User: What surface does this nanobody cover on its target, a DUF6221 family protein from Streptomyces?

Target sequence: MDDLVRWLGEQLDEDERIAKAATPGPWHARDDGVVSDDGVHWPVAYTDARLGSADVVHISEHDPTRLFNEITFKCKLHAWALNSLRREAPDQVEMVIRLIAETYRHRPGYREEWRA

Starting nanobody: QVQLVETGGGLVQTGGSLRLSCKASGRTSDIKTMGWFRQAPGKERDFVAKINWVVDLTTYADSVKGRFTISRDNASNMVYLLMNNLKPEDTAVYYCAASEYMLLTRVGVGDFDYWGQGTQVTVSS

This is the structural model for those sequences.
């Protein structure tokens, strides 16, 4: 449990690092790519028109603004779970931590024994 | 921009106590973590304590656990470091630091975005 909690905190910190290093959101889909709307339309990505426009929609919806919101949500759940572990329902609280950690199962150091 | 101003440093005898204060001003709405570092003469700036107020998480360096307490006054944008049972090795310039990041595990100088100018703490034998 201590290893899982520490490892999850490291993944949330890494998500923040990646999001802050990227071109700031919001991002918007255009016919041939994705642009940032941070006061000037900076190109973020170009797509091959033959691969379809669904990719630009997907990329634009997964911008750093959205990721910061998701990180904050996961951090609040993680903290709520830790505070609750010491008082009530420790099995359910452990399951919440395991579920959050599954969103990082592809990252180095994930242990399959943590799976909920 | 965010400005940090430390107060409360000074000279104290071994075993004594001090409370450092840090006031944050400017664009403080995006700050998620504040903390304290210290730099002794001839040494690198070392982590002391931090507090994340989005989730109320506090973290301490091993050398100060049980002696130092970090706390926050939300209404005044103040962060405090209460230092009890001070030792000569606690002598240093203490810096307030702030970050727009959660910093659930990270305690590096490079992880903090804003810094105060420092306040001297001197612990006499």
């Amino acid at each position: 449990m201590d290893d899982l909690v520490r490892w999850l905190g490291e993944q949330l910190d890494e998500d923040e690092r990646i999001a802050k290093a990227a071109t700031p959101g919001p991002w918007h889909a255009r016919d041939d790519g994705v642009v940032s709307d941070d006061g000037v339309h900076w190109p973020v990505a170009y797509t091959d028109a033959r691969l379809g426009s669904a990719d630009v929609v997907h990329i634009s919806e997964h911008d750093p603004t959205r990721l910061f919101n998701e990180i904050t949500f996961k951090c609040k759940l993680h903290a709520w779970a830790l505070n609750s572990l010491r008082r009530e329902a420790p099995d359910q609280v452990e399951m919440v931590i395991r579920l959050i950690a599954e969103t990082y199962r592809h990252r180095p150091g994930y242990r399959e024994e943590w799976r909920a | 921009q965010v400005q940090l101003v430390e107060t409360g440093g000074g000279l104290v005898q071994t075993g004594g106590s001090l409370r450092l204060s840090c006031k944050a001003s400017g664009r403080t709405s995006d700050i998620k973590t504040m903390g304290w570092f210290r730099q002794a003469p001839g040494k690198e700036r070392d982590f002391v304590a931090k507090i994340n107020w989005v989730v109320d998480l506090t973290t301490y360096a091993d050398s100060v656990k049980g002696r130092f307490t970090i706390s926050r006054d939300n209404a005044s944008n103040m962060v405090y470091l209460l230092m009890n049972n001070l030792k000569p090795e606690d002598t240093a310039v203490y810096y307030c630091a702030a970050s727009e990041y959660m910093l659930l595990t990270r305690v590096g100088v490079g992880d903090f975005d804003y810094w105060g100018q420092g306040t001297q703490v001197t612990v006499s034998s």

Expert: It covers a helical surface that includes the target's Gly9 to Lys20 and Cys75 to Ala79. The nanobody's CDR3 loop lies mainly along the first stretch and its CDR2 against the second. Numbering is sequential along each chain, with no antibody scheme. All structures and binding effects here are predictions from computer models, not measurements. Each design is compared with the template, the best design so far, beginning with this nanobody.

User: Is V55I likely to hurt the interaction with the target?

Expert: No, predicted binding stays about the same, so the template stands. In CDR2, Val55 rests against the target's Cys75, Lys76 and Ala79. Isoleucine is a carbon larger but keeps only Ala79, a loss that seems to cost little.

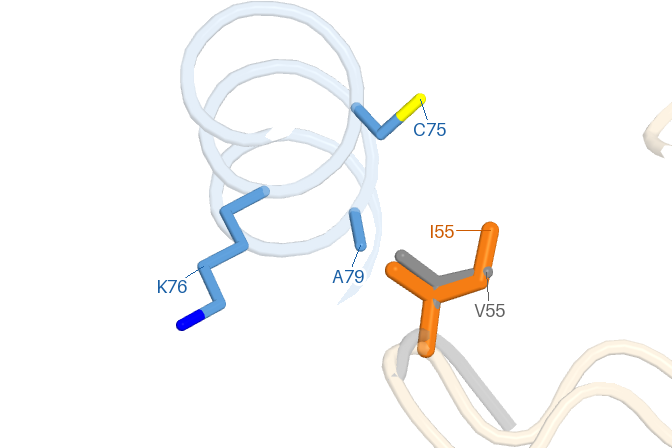
V55I beside the target's Cys75, Lys76 and Ala79, with the old side chain gray, the new one orange and target residues blue. The close-ups each come from a single predicted structure, whose polar contacts are dashed; a bond that most other predictions lack is treated as absent in the text.

User: Would the T105H variant bind more weakly than the template, or more strongly?

Expert: More weakly, the predictions say. Thr105 in CDR3 lies against the target's Gly9 and Glu10 and hydrogen-bonds to Asp13 through backbone and side chain. With histidine, the binder cannot be placed reliably. A ring may be too bulky to replace that small hydroxyl group.

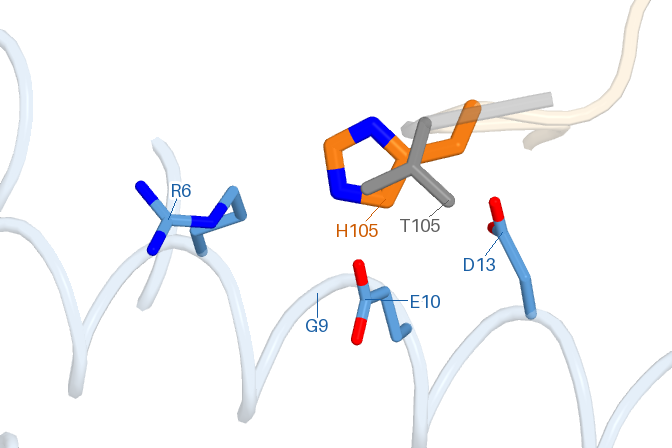
T105H with the target's Gly9, Glu10 and Asp13.

User: What happens to binding when the nanobody carries V55W?

Expert: It is predicted to deteriorate. Valine's contacts with the target's Cys75, Lys76 and Ala79 give way to an uncertain model. Since isoleucine is tolerated, tryptophan probably exceeds the room available.

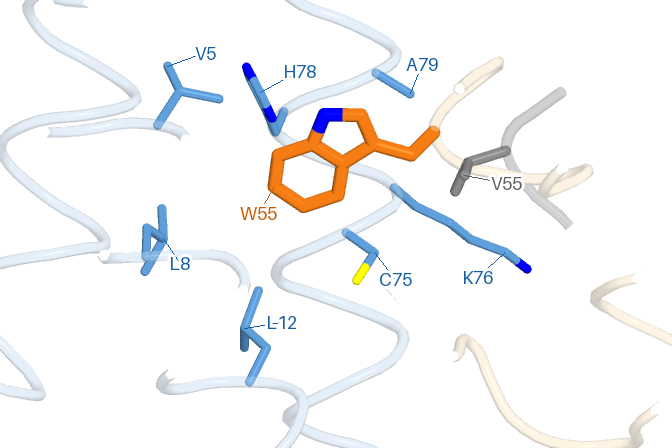
V55W with the target's Cys75, Lys76, His78 and Ala79.

User: Are K32V, Y101G, L103E and L104F together likely to hurt?

Expert: Yes, predicted binding falls sharply, and no dependable complex emerges. In the template, Lys32 in CDR1 forms a salt bridge with the target's Glu16. In CDR3, Tyr101 lies against Glu16 and Lys20, Leu103 grazes Asp13 and Glu16, and Leu104 contacts Gly9, Leu12, Asp13 and Cys75. Losing the lysine's charge, removing the tyrosine ring or putting glutamate near acidic residues could each hurt, but no single change can be blamed.

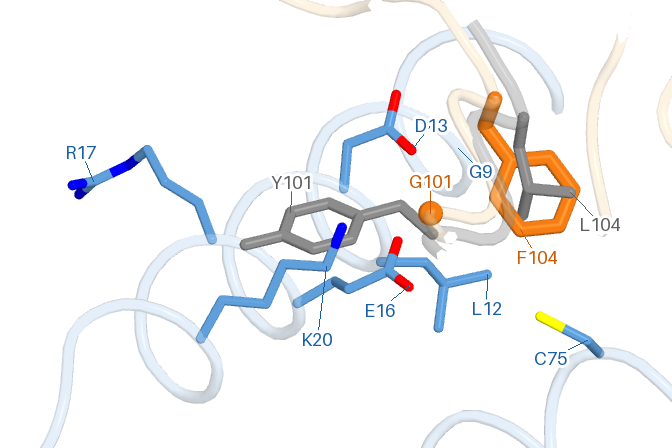
L104F and Y101G with the target's Leu12, Asp13, Glu16, Lys20 and Cys75.

User: Would L103G alone bind more weakly or more strongly?

Expert: More strongly, by prediction, and it becomes the template. Leu103 only skims the target's Asp13 and Glu16, whereas Gly103 makes a backbone hydrogen bond to Glu16. That bond may outweigh an accompanying loss, the salt bridge from the binder's Arg106 to the target's Glu14.

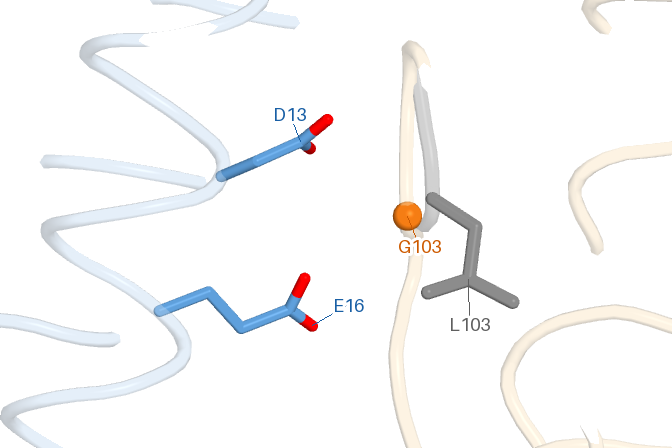
L103G with the target's Asp13 and Glu16.

User: What happens with L104G?

Expert: Predicted binding deteriorates greatly. Leu104 nestles against the target's Leu12 and Cys75 while its backbone bonds to Asp13. Glycine leaves no trustworthy placement, which suggests that a hydrophobic side chain here anchors the loop.

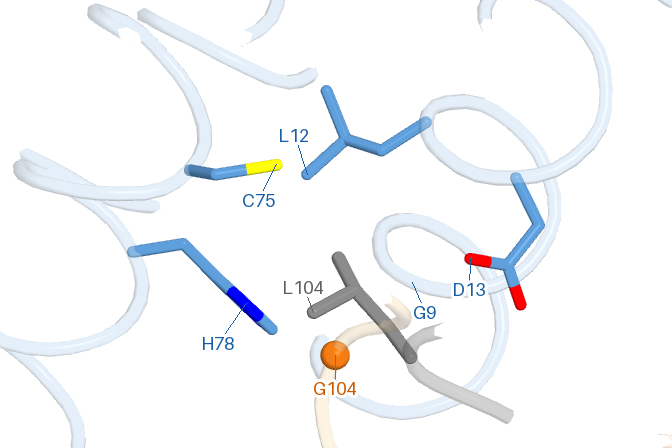
L104G with the target's Leu12, Asp13 and Cys75.

User: Is V55A likely to hurt?

Expert: No, the predicted interaction stays about level, and the template is unchanged. Alanine keeps the target's Cys75 but gives up Lys76 and Ala79, and the binder's Leu104 loses touch with Cys75. Valine's extra bulk appears dispensable.

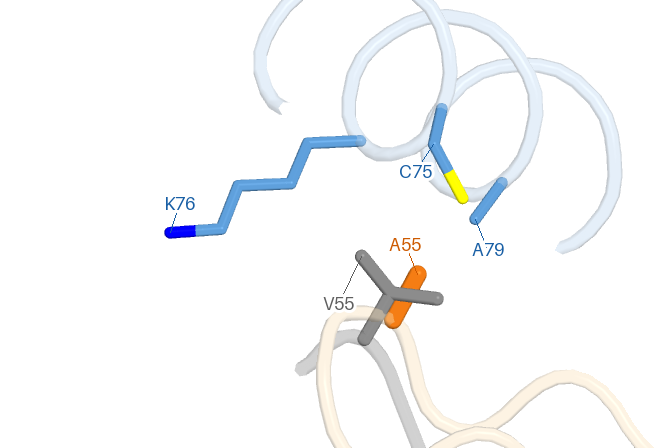
V55A with the target's Cys75, Lys76 and Ala79.

User: Would a variant with N52D, Y101L, M102I and G103L bind more weakly or more strongly?

Expert: More strongly in the predictions, so the whole set enters the template. Position 52 in CDR2 has no steady target contact before or after. Leu101 takes over tyrosine's contacts with the target's Glu16 and Lys20. Ile102 keeps methionine's backbone bond to Glu16 and contact with Cys75, and now also leans on Glu16. The restored Leu103 keeps the backbone bond to Glu16, so that bond does not require glycine.

Elsewhere, the binder's Val54 gains contact with Lys76, Thr105 trades packing against Glu10 for a hydrogen bond, and Arg106 forms a salt bridge with Glu10. This design alone cannot apportion the credit.

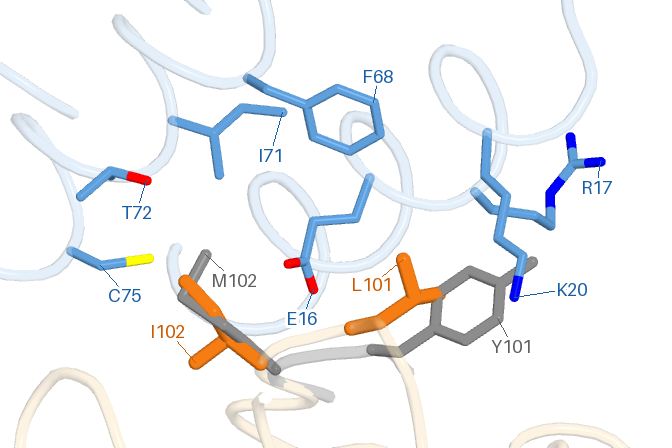
M102I and Y101L with the target's Glu16, Lys20, Phe68 and Cys75.

User: What happens when this template carries L104F?

Expert: Predicted binding improves, and Phe104 is carried forward. It keeps leucine's contacts with the target's Gly9, Leu12 and Cys75 and the backbone bond to Asp13, while adding Glu16 and Ile71. The binder's Val54 also reaches Cys75, and Leu101 reaches Phe68. The ring probably fills this largely hydrophobic space better, enough to offset the loss of Thr105's and Arg106's bonds to Glu10 and Arg106's contact with Glu14. The earlier poor result with L104F evidently depends on the surrounding sequence.

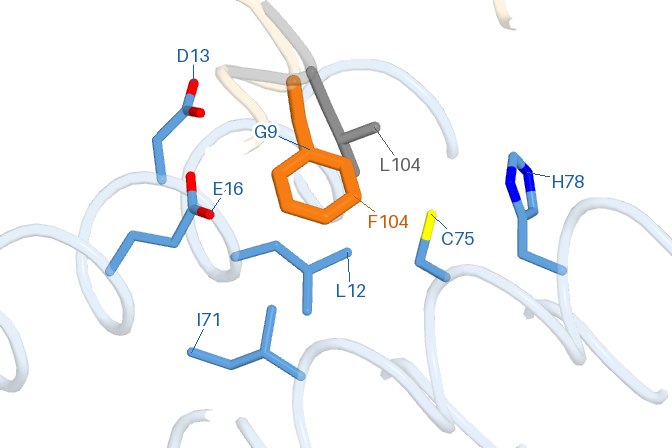
L104F with the target's Gly9, Leu12, Glu16, Ile71 and Cys75.

User: Is V55L likely to hurt?

Expert: Yes, it is predicted to. Leucine retains the target's Cys75 and Ala79 but loses Lys76, and the binder's Val54 and Ile102 both lose Cys75. Leucine branches farther from the backbone than valine or isoleucine, so it may nudge the neighboring residues away.

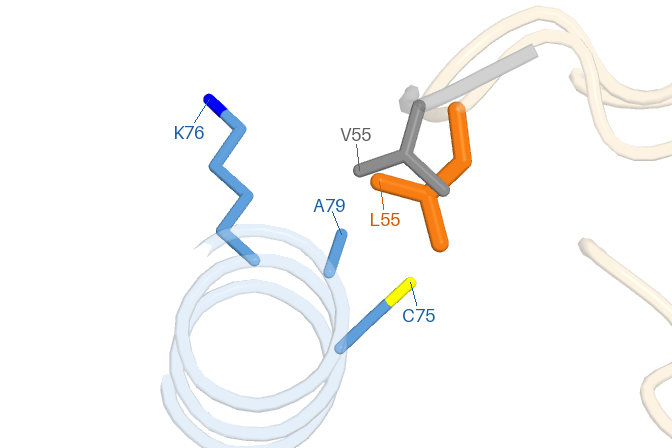
V55L with the target's Cys75, Lys76 and Ala79.

User: Would L103R bind more weakly or more strongly?

Expert: Far more weakly, according to the predictions. Leu103 bonds to the target's Glu16 through its backbone, and with arginine the binder's position becomes uncertain. The contacts do not explain this, since a positive charge might seem suited to the nearby Asp13 and Glu16.

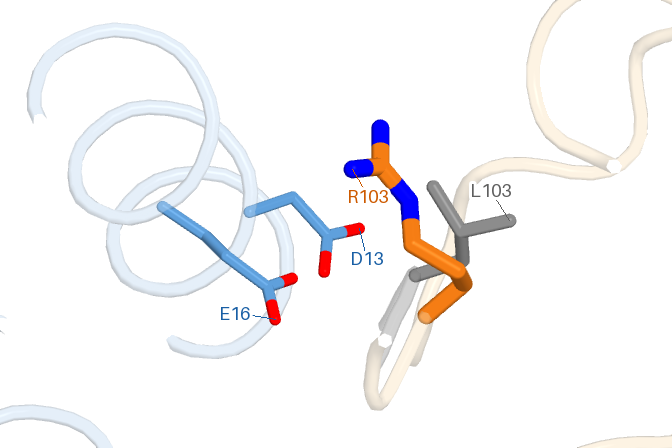
L103R with the target's Asp13 and Glu16.

User: What happens with L101R?

Expert: Binding is predicted to deteriorate severely. Leu101 lies against the target's Glu16, Lys20 and Phe68, while the arginine version gives no reliable arrangement. This spot probably favors an uncharged side chain that can cover Phe68 and the carbon stems of the charged residues. Lys20 may also repel arginine.

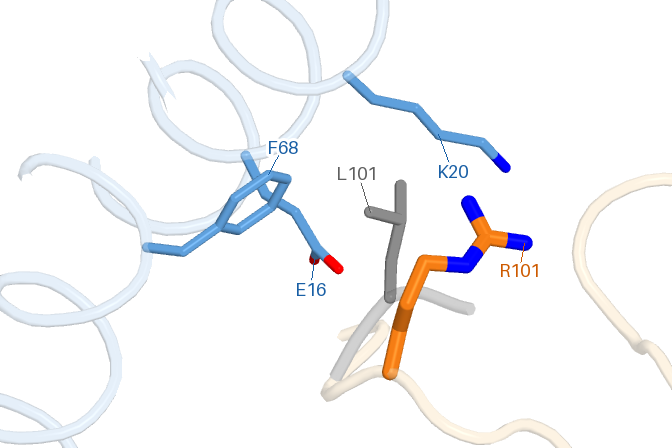
L101R with the target's Glu16, Lys20 and Phe68.

User: Is V55A likely to hurt on the current template?

Expert: No, here it is predicted to help, and Ala55 joins the template. It keeps the target's Cys75 and Lys76, and the binder's Leu57 takes over the contact with Ala79, though Arg106 loses a salt bridge to Glu14. The smaller side chain may let CDR2 settle closer. The same change is neutral on the earlier template, so its value seems to depend on the other residues.

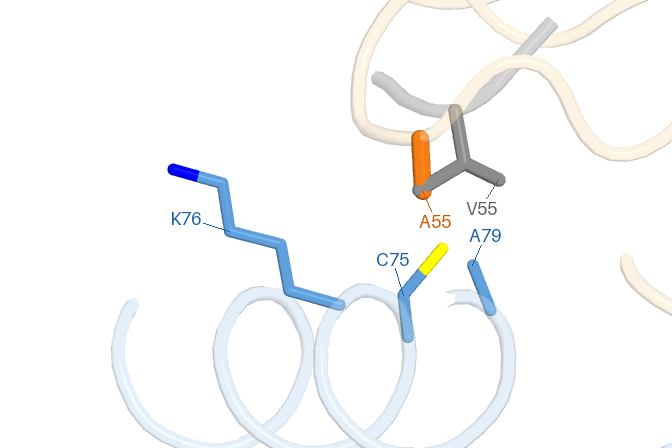
V55A with the target's Cys75, Lys76 and Ala79.

User: Would I102M bind more weakly or more strongly?

Expert: More weakly, by prediction, so isoleucine stays. Both residues touch the target's Glu16 and Cys75 and make the backbone bond to Glu16, so the contacts do not account for the difference. Isoleucine's stiffer, branched side chain may steady the loop.

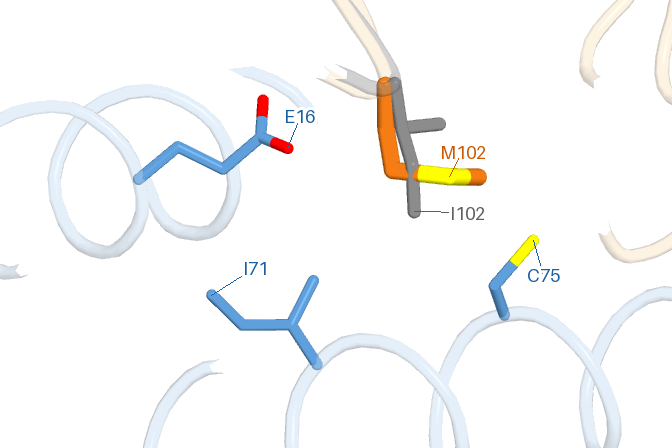
I102M with the target's Glu16, Ile71 and Cys75.

User: What happens with D52E, L101V, L103N and F104Y together?

Expert: Predicted binding drops steeply, and the model gives no firm placement. In the template, Asp52 just brushes the target's Cys75, Leu101 reaches Phe68, Leu103 bonds to Glu16, and Phe104 sits among Leu12, Ile71 and Cys75. Valine may be too short, or tyrosine's hydroxyl may suit the hydrophobic space poorly, but the effects cannot be separated.

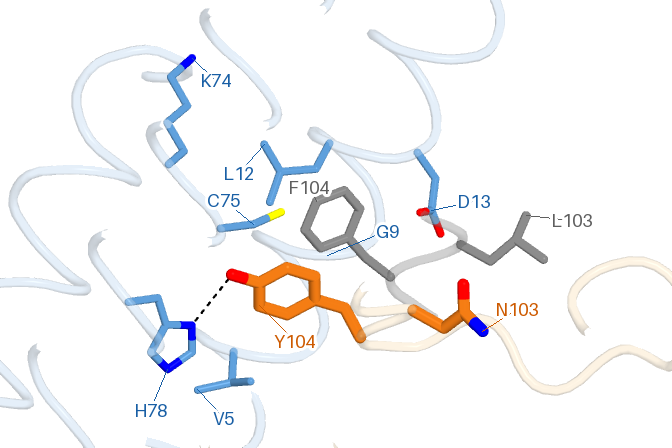
F104Y and L103N with the target's Gly9, Leu12, Asp13 and Cys75.

User: Are A55P, L101F, L103W and F104W together likely to hurt?

Expert: Yes, the predicted loss is large. Ala55's contacts with the target's Cys75 and Lys76, and the CDR3 contacts around Glu16, have no reliable counterpart in this design. Proline restricts the backbone, and the larger aromatic side chains may crowd the interface, though none is isolated as the cause.

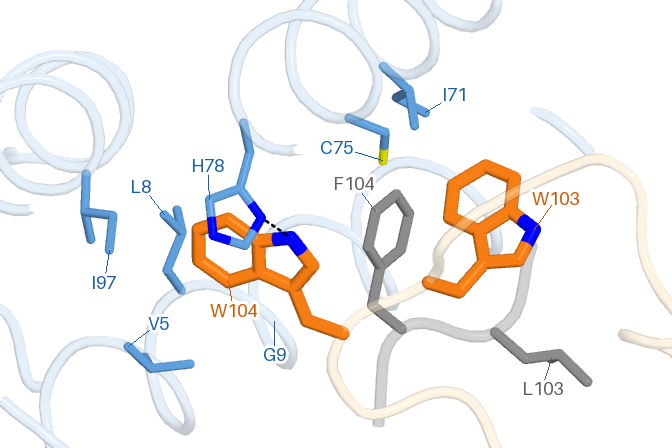
F104W and L103W with the target's Gly9, Ile71, Cys75 and His78.

User: Which design is best overall?

Expert: The one carrying N52D, V55A, Y101L, M102I and L104F, with position 103 back at its original leucine. It is predicted to bind far better than the starting nanobody, and its interface is modelled with confidence.

Final sequence: QVQLVETGGGLVQTGGSLRLSCKASGRTSDIKTMGWFRQAPGKERDFVAKIDWVADLTTYADSVKGRFTISRDNASNMVYLLMNNLKPEDTAVYYCAASELILFTRVGVGDFDYWGQGTQVTVSS

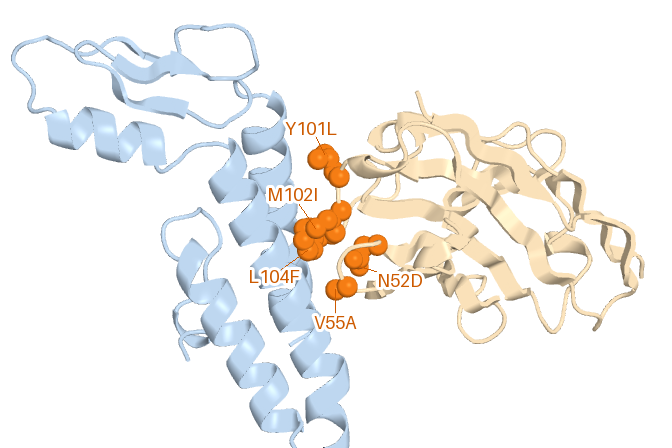
The whole final complex, with the target pale blue, the binder pale orange and side chains that differ from the start as orange spheres.

User: What does this target want from a binder?

Expert: The predictions favor a CDR3 that combines hydrophobic packing with backbone hydrogen bonds, from positions 102 and 103 to the target's Glu16 and from 104 and 105 to Asp13. They favor phenylalanine at 104 against Leu12, Ile71 and Cys75, isoleucine over methionine at 102, and small, polar threonine at 105. Leucine suits 101, beside Lys20 and Phe68, while either glycine or leucine can supply the bond at 103. The binder's Glu100 also pairs with Lys20, though it is never varied.

In CDR2, they favor a small residue at 55, with Val54 and Leu57 helping to cover the target's Cys75, Lys76 and Ala79. They disfavor leucine or tryptophan at 55, glycine at 104, histidine at 105, and arginine at 101 or 103, even with acidic target residues close by.